The site on the bacterial cell division protein ZapA posed a problem of mixed charge. Acidic and basic side chains alternated along a helical face, beside exposed tyrosines and a pair of strands, so a charge placed to attract one residue risked repelling its neighbor. All structures and binding changes described here were computational predictions rather than observations.

ZapA sequence: MEKKSIKVQIFGNEYSLKSDASEDHVYRVAQYVDDKFRRLSEKTHVNSEIKIAVLAALNIADELFRLKAKYDELKQQIEEESRQLNAKIDALTGQALN

Starting antibody Fv: VH: QVQLQQSDAELVKPGASVKISCKASGYTFTMYSMHWVKQKPEQGLEWIGYIHPDDGETKYNEKFKGKATLTADKSSSTAYMQLNSLTSEDSAVYFCKMYYFAYWGQGTTLTVSS VL: DIVMTQSQKFMSTSLGNRVSVTCKASQNVKKALAWFQQKPGQSPKTLIYSASSRYSGVPDRFTGSGSGTDFTLTINNVQSEDLAEYFCQQLLGYPFTFGGGTKLEIK

The two are predicted to dock like this:
């Protein structure tokens, strides 16, 4: 995939990003990050841009870990339900005779 | 493709309330703030505020506190703006938009007539 | 509030000419400035963000420049479809204020 240089603005600062993702995707990610910075700045009353960036990174990392945990939990649930369904089908059809 | 579809034009009497809707499609509604903008004929644009649909957090331009109430419905991917105690000064076209990039609704014309 | 001023309310030009629309902020907004085009009866359309970056699909005859308090939208080789009103908006601090607009007429 060819990487393109895309300019975005996050919390008053301009960045040039190289990405093989679509421009729309890159703009959406930048908007999400910018929104995080602004909301954290308002909630915490912290004035340091570096501290706000660390808080935003921690917040995003926490969201990622929670999503991963929910994904793993859902995956395990689907696998368990599949095993239980297969066992019921086997019992009803006598698949052990095949 | 992102689309913001707003409700139809409204003709209302002074003192009434109105609720303008903005239905979003083509993106994850809960990931981004939804902003509202007022445009009076032959005048500039005014930023009203935003709502973040994930938790309902709002921020208002001080000028519109008490006038506008922003809400969102995650299940229908629809943002709402209620305008209360309408006067002729509230007659305008109202837009919803995504903050950062130029996805604007088509606008909703509100006419408050005595 | 950060006041955005577009000193020219109306501008008139001929096809093919170059026109410059100016926008001044009452305080430093860095490069957090967008330019919008609004044709009669339509929603605004983003032309420029971050003061100088063209939004996807915008012709390269539109250029933005400036930082801090003084910003310019330049339209080179003006076309008939450029008949519109042009607004600036600062995106640094709440409330996100707009300039008063500049109406471009084409002879």

Numbering ran sequentially along each chain, not by an antibody scheme. Antibody residues are marked VH or VL, and target residues ZapA. Each round was compared with the parent sequence, the best up to that point.

In round 1, VH S33->R with VH Y99->K was predicted to impair binding. The serine had grazed ZapA Q31 and D35, while the tyrosine had rested against ZapA R38 and hydrogen-bonded to it. The variant could not be placed reliably, so its contacts offered no explanation, and it was dropped.

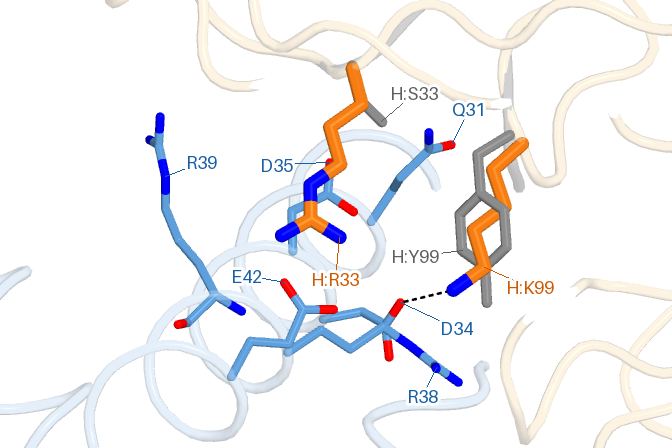
VH S33->R and Y99->K near ZapA D35 and R38, with old side chains gray, new ones orange and target residues blue. Dashes in these pictures mark polar contacts in a single prediction; the text counts only contacts that most of the models share.

Round 2 combined VH Y100->K and VL L91->N, and was predicted to bind better. In CDR-H3, VH Y100 had touched ZapA Q9 and Q31; the lysine instead formed a salt bridge with ZapA D34, which perhaps outweighed its proximity to ZapA R38. VL N91 lost the leucine's backbone hydrogen bond to that arginine, while VH S33 gained hydrogen bonding to ZapA D35. Both replacements entered the parent sequence, their separate contributions unknown.

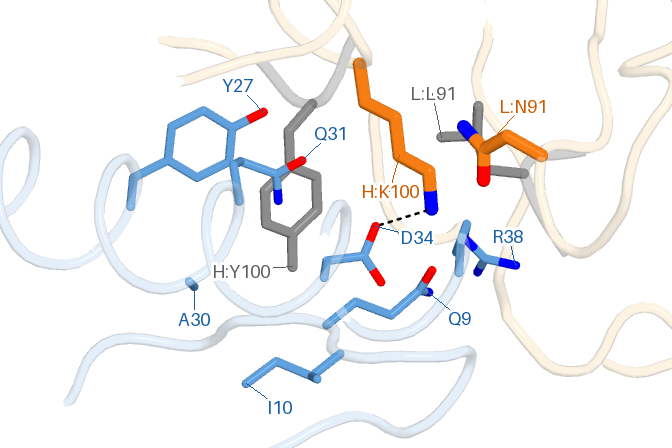
VH Y100->K and VL L91->N with ZapA Q9, D34 and R38.

VL Y49->P and VL A51->R, in round 3, were computed to be favorable. The proline kept little of the framework tyrosine's contact with ZapA Y27. In CDR-L2, however, the arginine reached ZapA E14, which alanine had not, and VL K31 gained a backbone hydrogen bond to ZapA G12. A firmer hold on the strand region plausibly explained the gain, and both were kept.

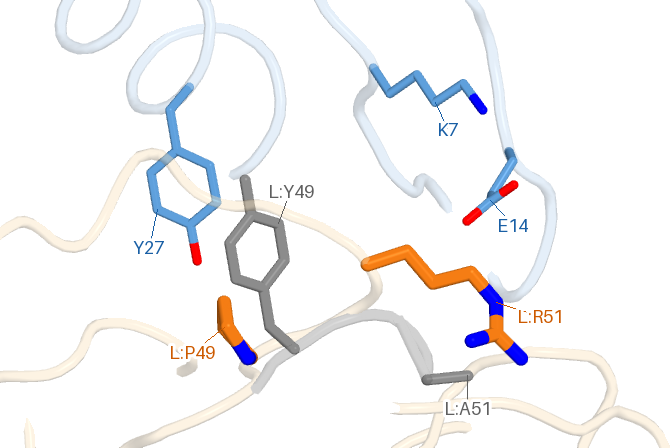
VL Y49->P and A51->R with ZapA K7, E14 and Y27.

Round 4, VL S50->R with VL Y94->L, was predicted to bind far worse. The arginine preserved the serine's contact with ZapA Q9, adding a hydrogen bond there and a salt bridge to ZapA E14. In CDR-L3, the tyrosine had spanned ZapA R38 and E42, but leucine reached only E42, and the bridge from VH K59 to that glutamate disappeared. These losses may have dominated; neither replacement was retained.

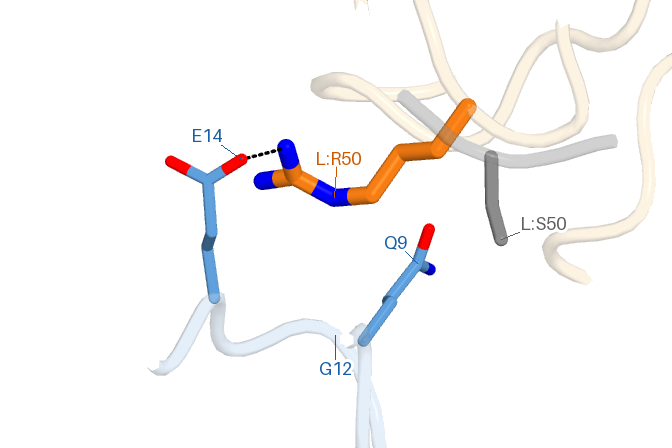
VL S50->R with ZapA Q9, G12 and E14.

A large impairment of binding was predicted in round 5 for VH Y99->K with VL Y94->D. VH Y99 had lain across ZapA D34 and D35, hydrogen-bonding to both and to R38. Lysine paired with ZapA D34 but sat near R38, while the aspartate put negative charge beside ZapA E42. Each thus traded an aromatic contact for possible repulsion, and the parent sequence stood.

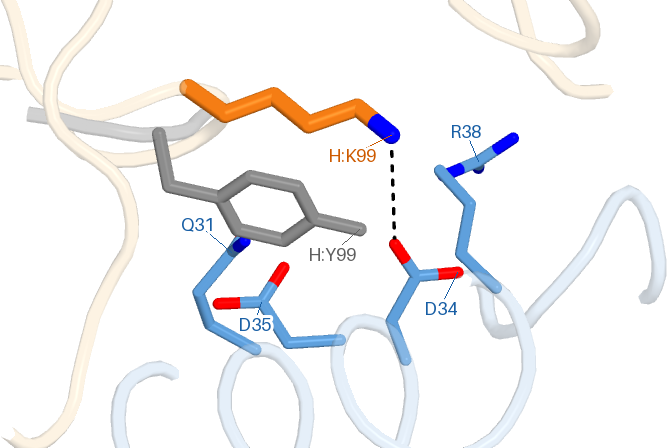
VH Y99->K with ZapA D34, D35 and R38.

In round 6, VH S33->R and VL R54->G were computed to be strongly unfavorable. The serine in CDR-H1 had hydrogen-bonded to ZapA D35 through backbone and side chain, whereas arginine merely leaned on it, suggesting a position too tight for a long residue. VL 54 had little contact in either form. The pair was discarded.

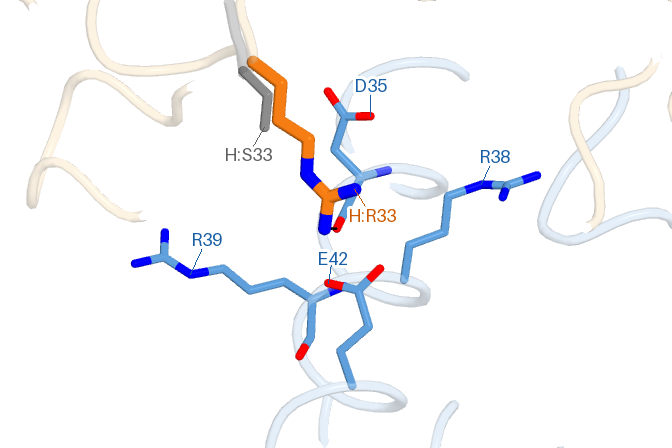
VH S33->R with ZapA D35, R38, R39 and E42.

For round 7, VH M31->L with VL Y55->L was predicted to leave binding essentially unchanged. VH L31 covered ZapA Y32 as methionine had, as befits a similar nonpolar side chain. VL L55 gave up most of the tyrosine's contact with ZapA Y27 at no evident net cost. Neither was adopted.

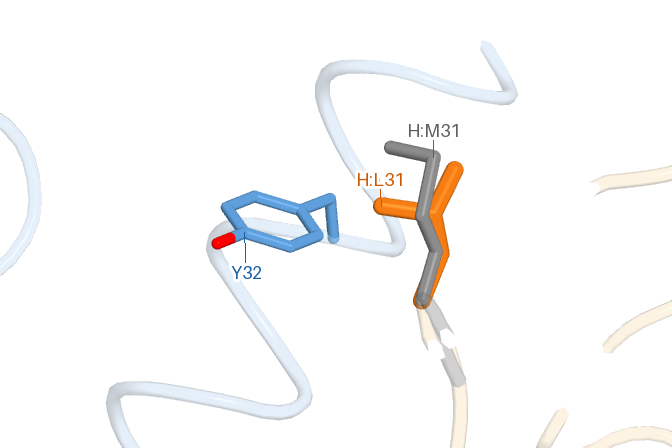
VH M31->L beside ZapA Y32.

Round 8 paired VH S33->K with VL Y55->W and was predicted to bind much worse. Lysine exchanged the serine's hydrogen bonds to ZapA D35 for a salt bridge, but neighboring VH M31 and Y32 lost their hold on ZapA Y32, again suggesting crowding. The tryptophan did not maintain the contact with ZapA Y27. Both were rejected.

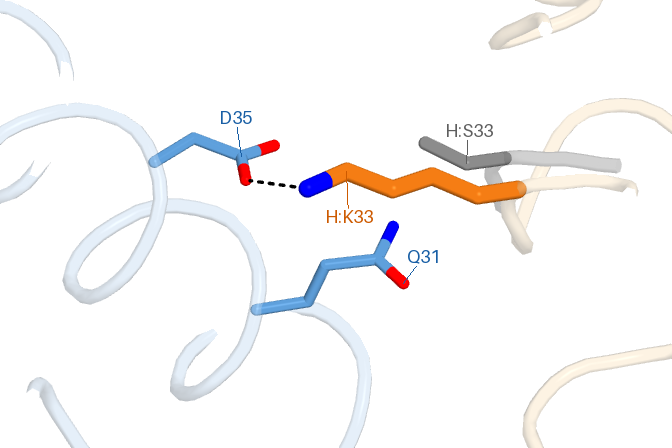
VH S33->K with ZapA Q31 and D35, the old binder overlaid on the new pose.

VH Y103->R with VL S50->V, in round 9, was computed to be highly unfavorable. VH 103 went from brushing ZapA R28 to making no lasting contact. Valine extended the serine's reach from ZapA Q9 to V8 and E14, although nonpolar bulk may have suited this largely polar patch poorly. The contacts did not clearly explain so large a loss, and the parent sequence was kept.

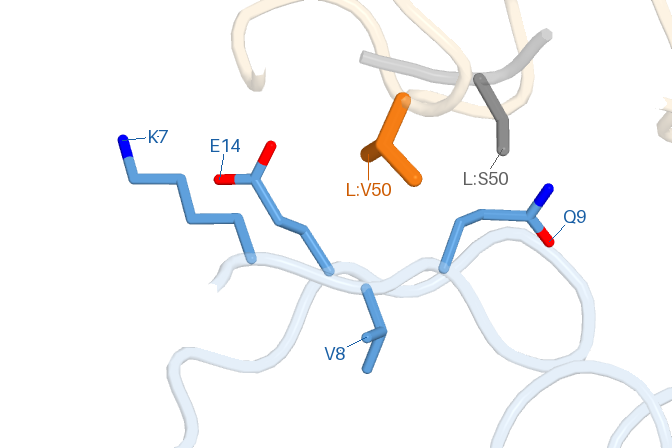
VL S50->V with ZapA V8, Q9 and E14.

In round 10, VH D55->W and VH K100->I were predicted to impair binding. In CDR-H2, tryptophan abandoned the aspartate's salt bridge with ZapA R39 and settled against ZapA Y32. Isoleucine lost the lysine's bridge to ZapA D34 and its backbone bond to Y27. The antibody moved on the target, possibly for want of these charged anchors, and the variant was set aside.

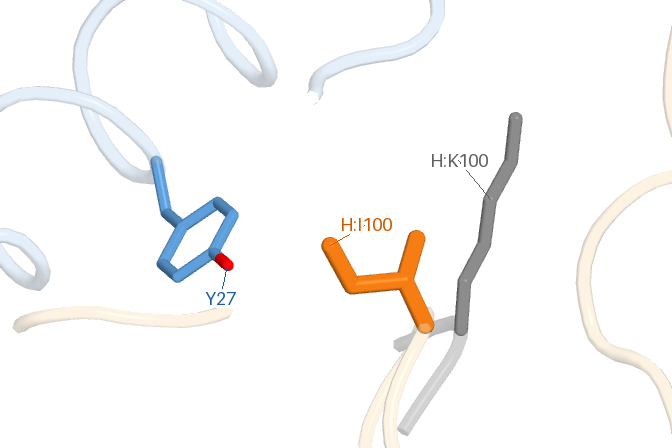
VH K100->I near ZapA Y27, the old binder overlaid on the new pose.

Round 11 introduced VL S53->I and VL Y55->W, which were predicted to improve binding. Where serine had made no persistent contact, isoleucine lay against ZapA K7 and V8, probably burying nonpolar strand surface. Tryptophan took over the tyrosine's contact with ZapA Y27. Its presence here and in round 8 indicated that the outcome depended on the accompanying replacement. Both joined the parent sequence.

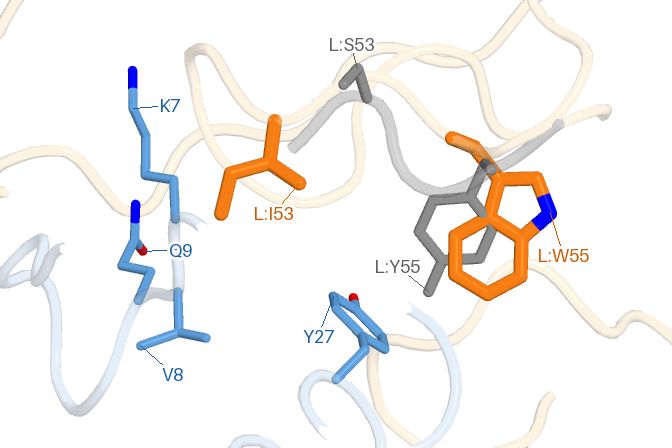
VL S53->I and Y55->W with ZapA K7, V8 and Y27, the old binder overlaid on the new pose.

The round 12 variant, VL V29->I with VL A32->N, was predicted to bind worse. VL 29 stayed clear of the target, and VL 32 still only skimmed ZapA Q9 and G12. Between them, VL K30 and K31 lost their hydrogen bonds to the backbone of ZapA F11 and G12, so the added bulk may have displaced CDR-L1. Neither was carried forward.

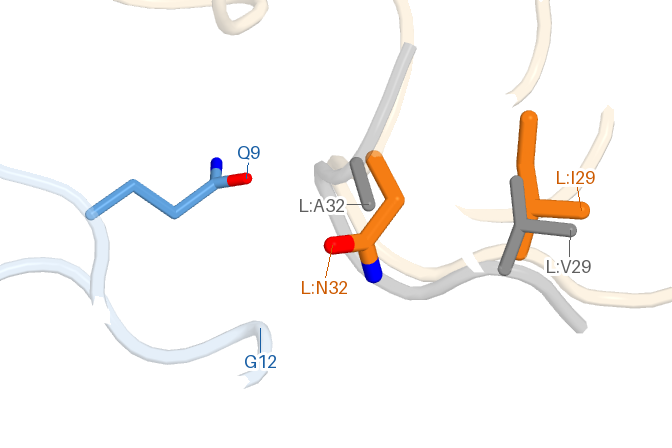
VL V29->I and A32->N near ZapA Q9 and G12.

In round 13, VH Y32->V with VL Y94->K was computed to be very unfavorable. Valine lacked the tyrosine's hydrogen bond to the ZapA R28 backbone and scarcely reached Q31 and Y32 on that helix. Lysine paired with ZapA E42 but gave up the contact with R38. The new salt bridge apparently could not offset the loss of both rings, and the pair was dropped.

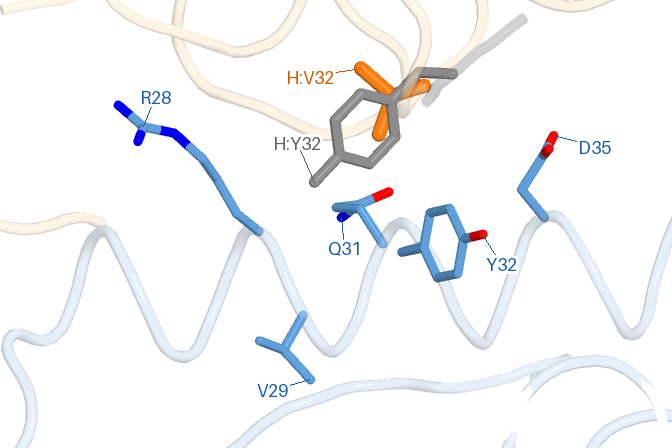
VH Y32->V with ZapA R28, Q31 and Y32.

VH F101->Y and the reversion VL P49->Y were predicted to impair binding severely in round 14. Phenylalanine had nestled against ZapA Y27, R28 and Q31, whereas tyrosine made only a backbone hydrogen bond to Q31, perhaps because its hydroxyl did not fit. VL Y49 touched ZapA Q9 as well as Y27, but VL K30 lost its hold on ZapA F11 and G12. The parent sequence remained.

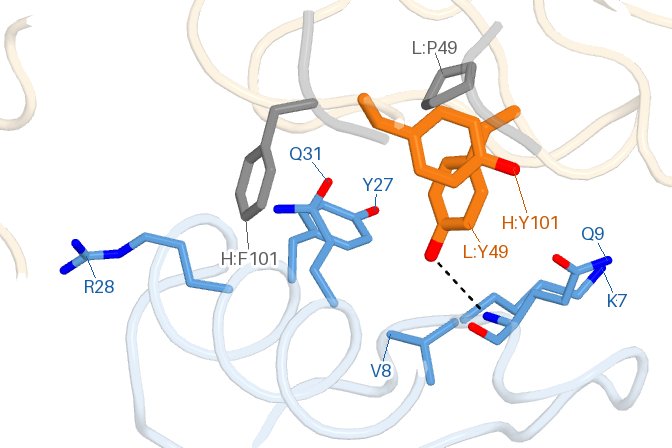
VH F101->Y and VL P49->Y with ZapA Q9, Y27, R28 and Q31.

Round 15, VH M34->I with VH Y99->F, was computed to be about neutral. VH 34 lay outside the interface throughout. Phenylalanine moved from the tyrosine's place at ZapA D34 and D35 to R38, and the hydrogen bond to D34 vanished. Set against the lysine variants, this suggested that the ring mattered more than its hydroxyl. Neither was kept.

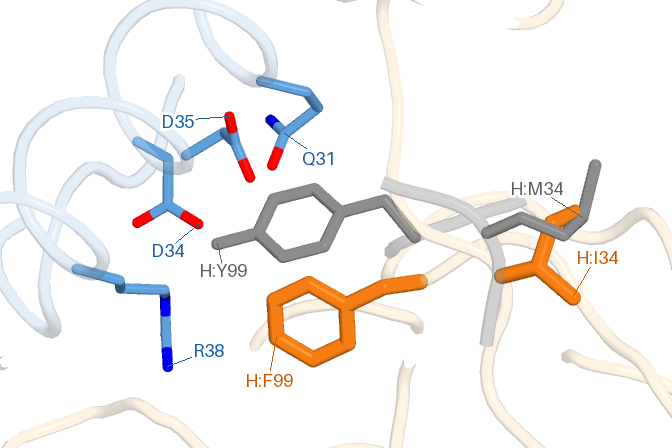
VH M34->I and Y99->F with ZapA D34, D35 and R38.

Little change in binding was predicted for VH Y32->F with VH Y50->R in round 16. Phenylalanine lost the hydrogen bond to ZapA R28 but, unlike valine, still covered Q31 and Y32. VH 50, previously just touching ZapA R39, formed a salt bridge with E42 as VH K59 lost its own, seemingly an even exchange. The parent sequence was retained.

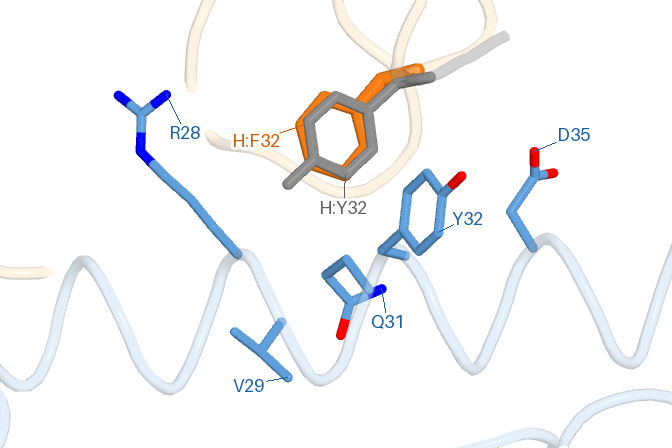
VH Y32->F with ZapA R28, Q31 and Y32.

The best design was that of round 11, carrying VH Y100->K and VL Y49->P, A51->R, S53->I, Y55->W and L91->N. It was predicted to bind far better than the starting Fv, with moderate confidence in the modelled interface.

Its sequence: VH: QVQLQQSDAELVKPGASVKISCKASGYTFTMYSMHWVKQKPEQGLEWIGYIHPDDGETKYNEKFKGKATLTADKSSSTAYMQLNSLTSEDSAVYFCKMYKFAYWGQGTTLTVSS VL: DIVMTQSQKFMSTSLGNRVSVTCKASQNVKKALAWFQQKPGQSPKTLIPSRSIRWSGVPDRFTGSGSGTDFTLTINNVQSEDLAEYFCQQNLGYPFTFGGGTKLEIK

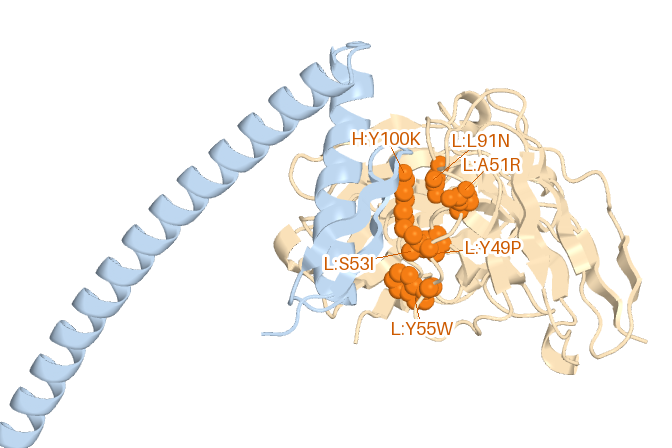
The final complex, ZapA pale blue and the Fv pale orange, with side chains that differ from the start as orange spheres.

Because replacements came in pairs, preferences at single positions remained inferences. The predictions favored complementary charges: VH K100 at ZapA D34, VL K31 and R51 at ZapA E14, VH D55 and E57 at ZapA R39 and K43, and a basic side chain such as VH K59 at ZapA E42. Along the helix they favored aromatic rings at VH 32, VH 99 and VL 94, with phenylalanine at VH 101. Nonpolar VL I53 suited ZapA K7 and V8, and small residues suited VH 33, VL 32 and VL 50. The predictions disfavored long basic side chains at VH 33, bulk that disturbed CDR-L1, and giving up an interface ring at VH 99 or VL 94 for a charge, even one that formed a salt bridge.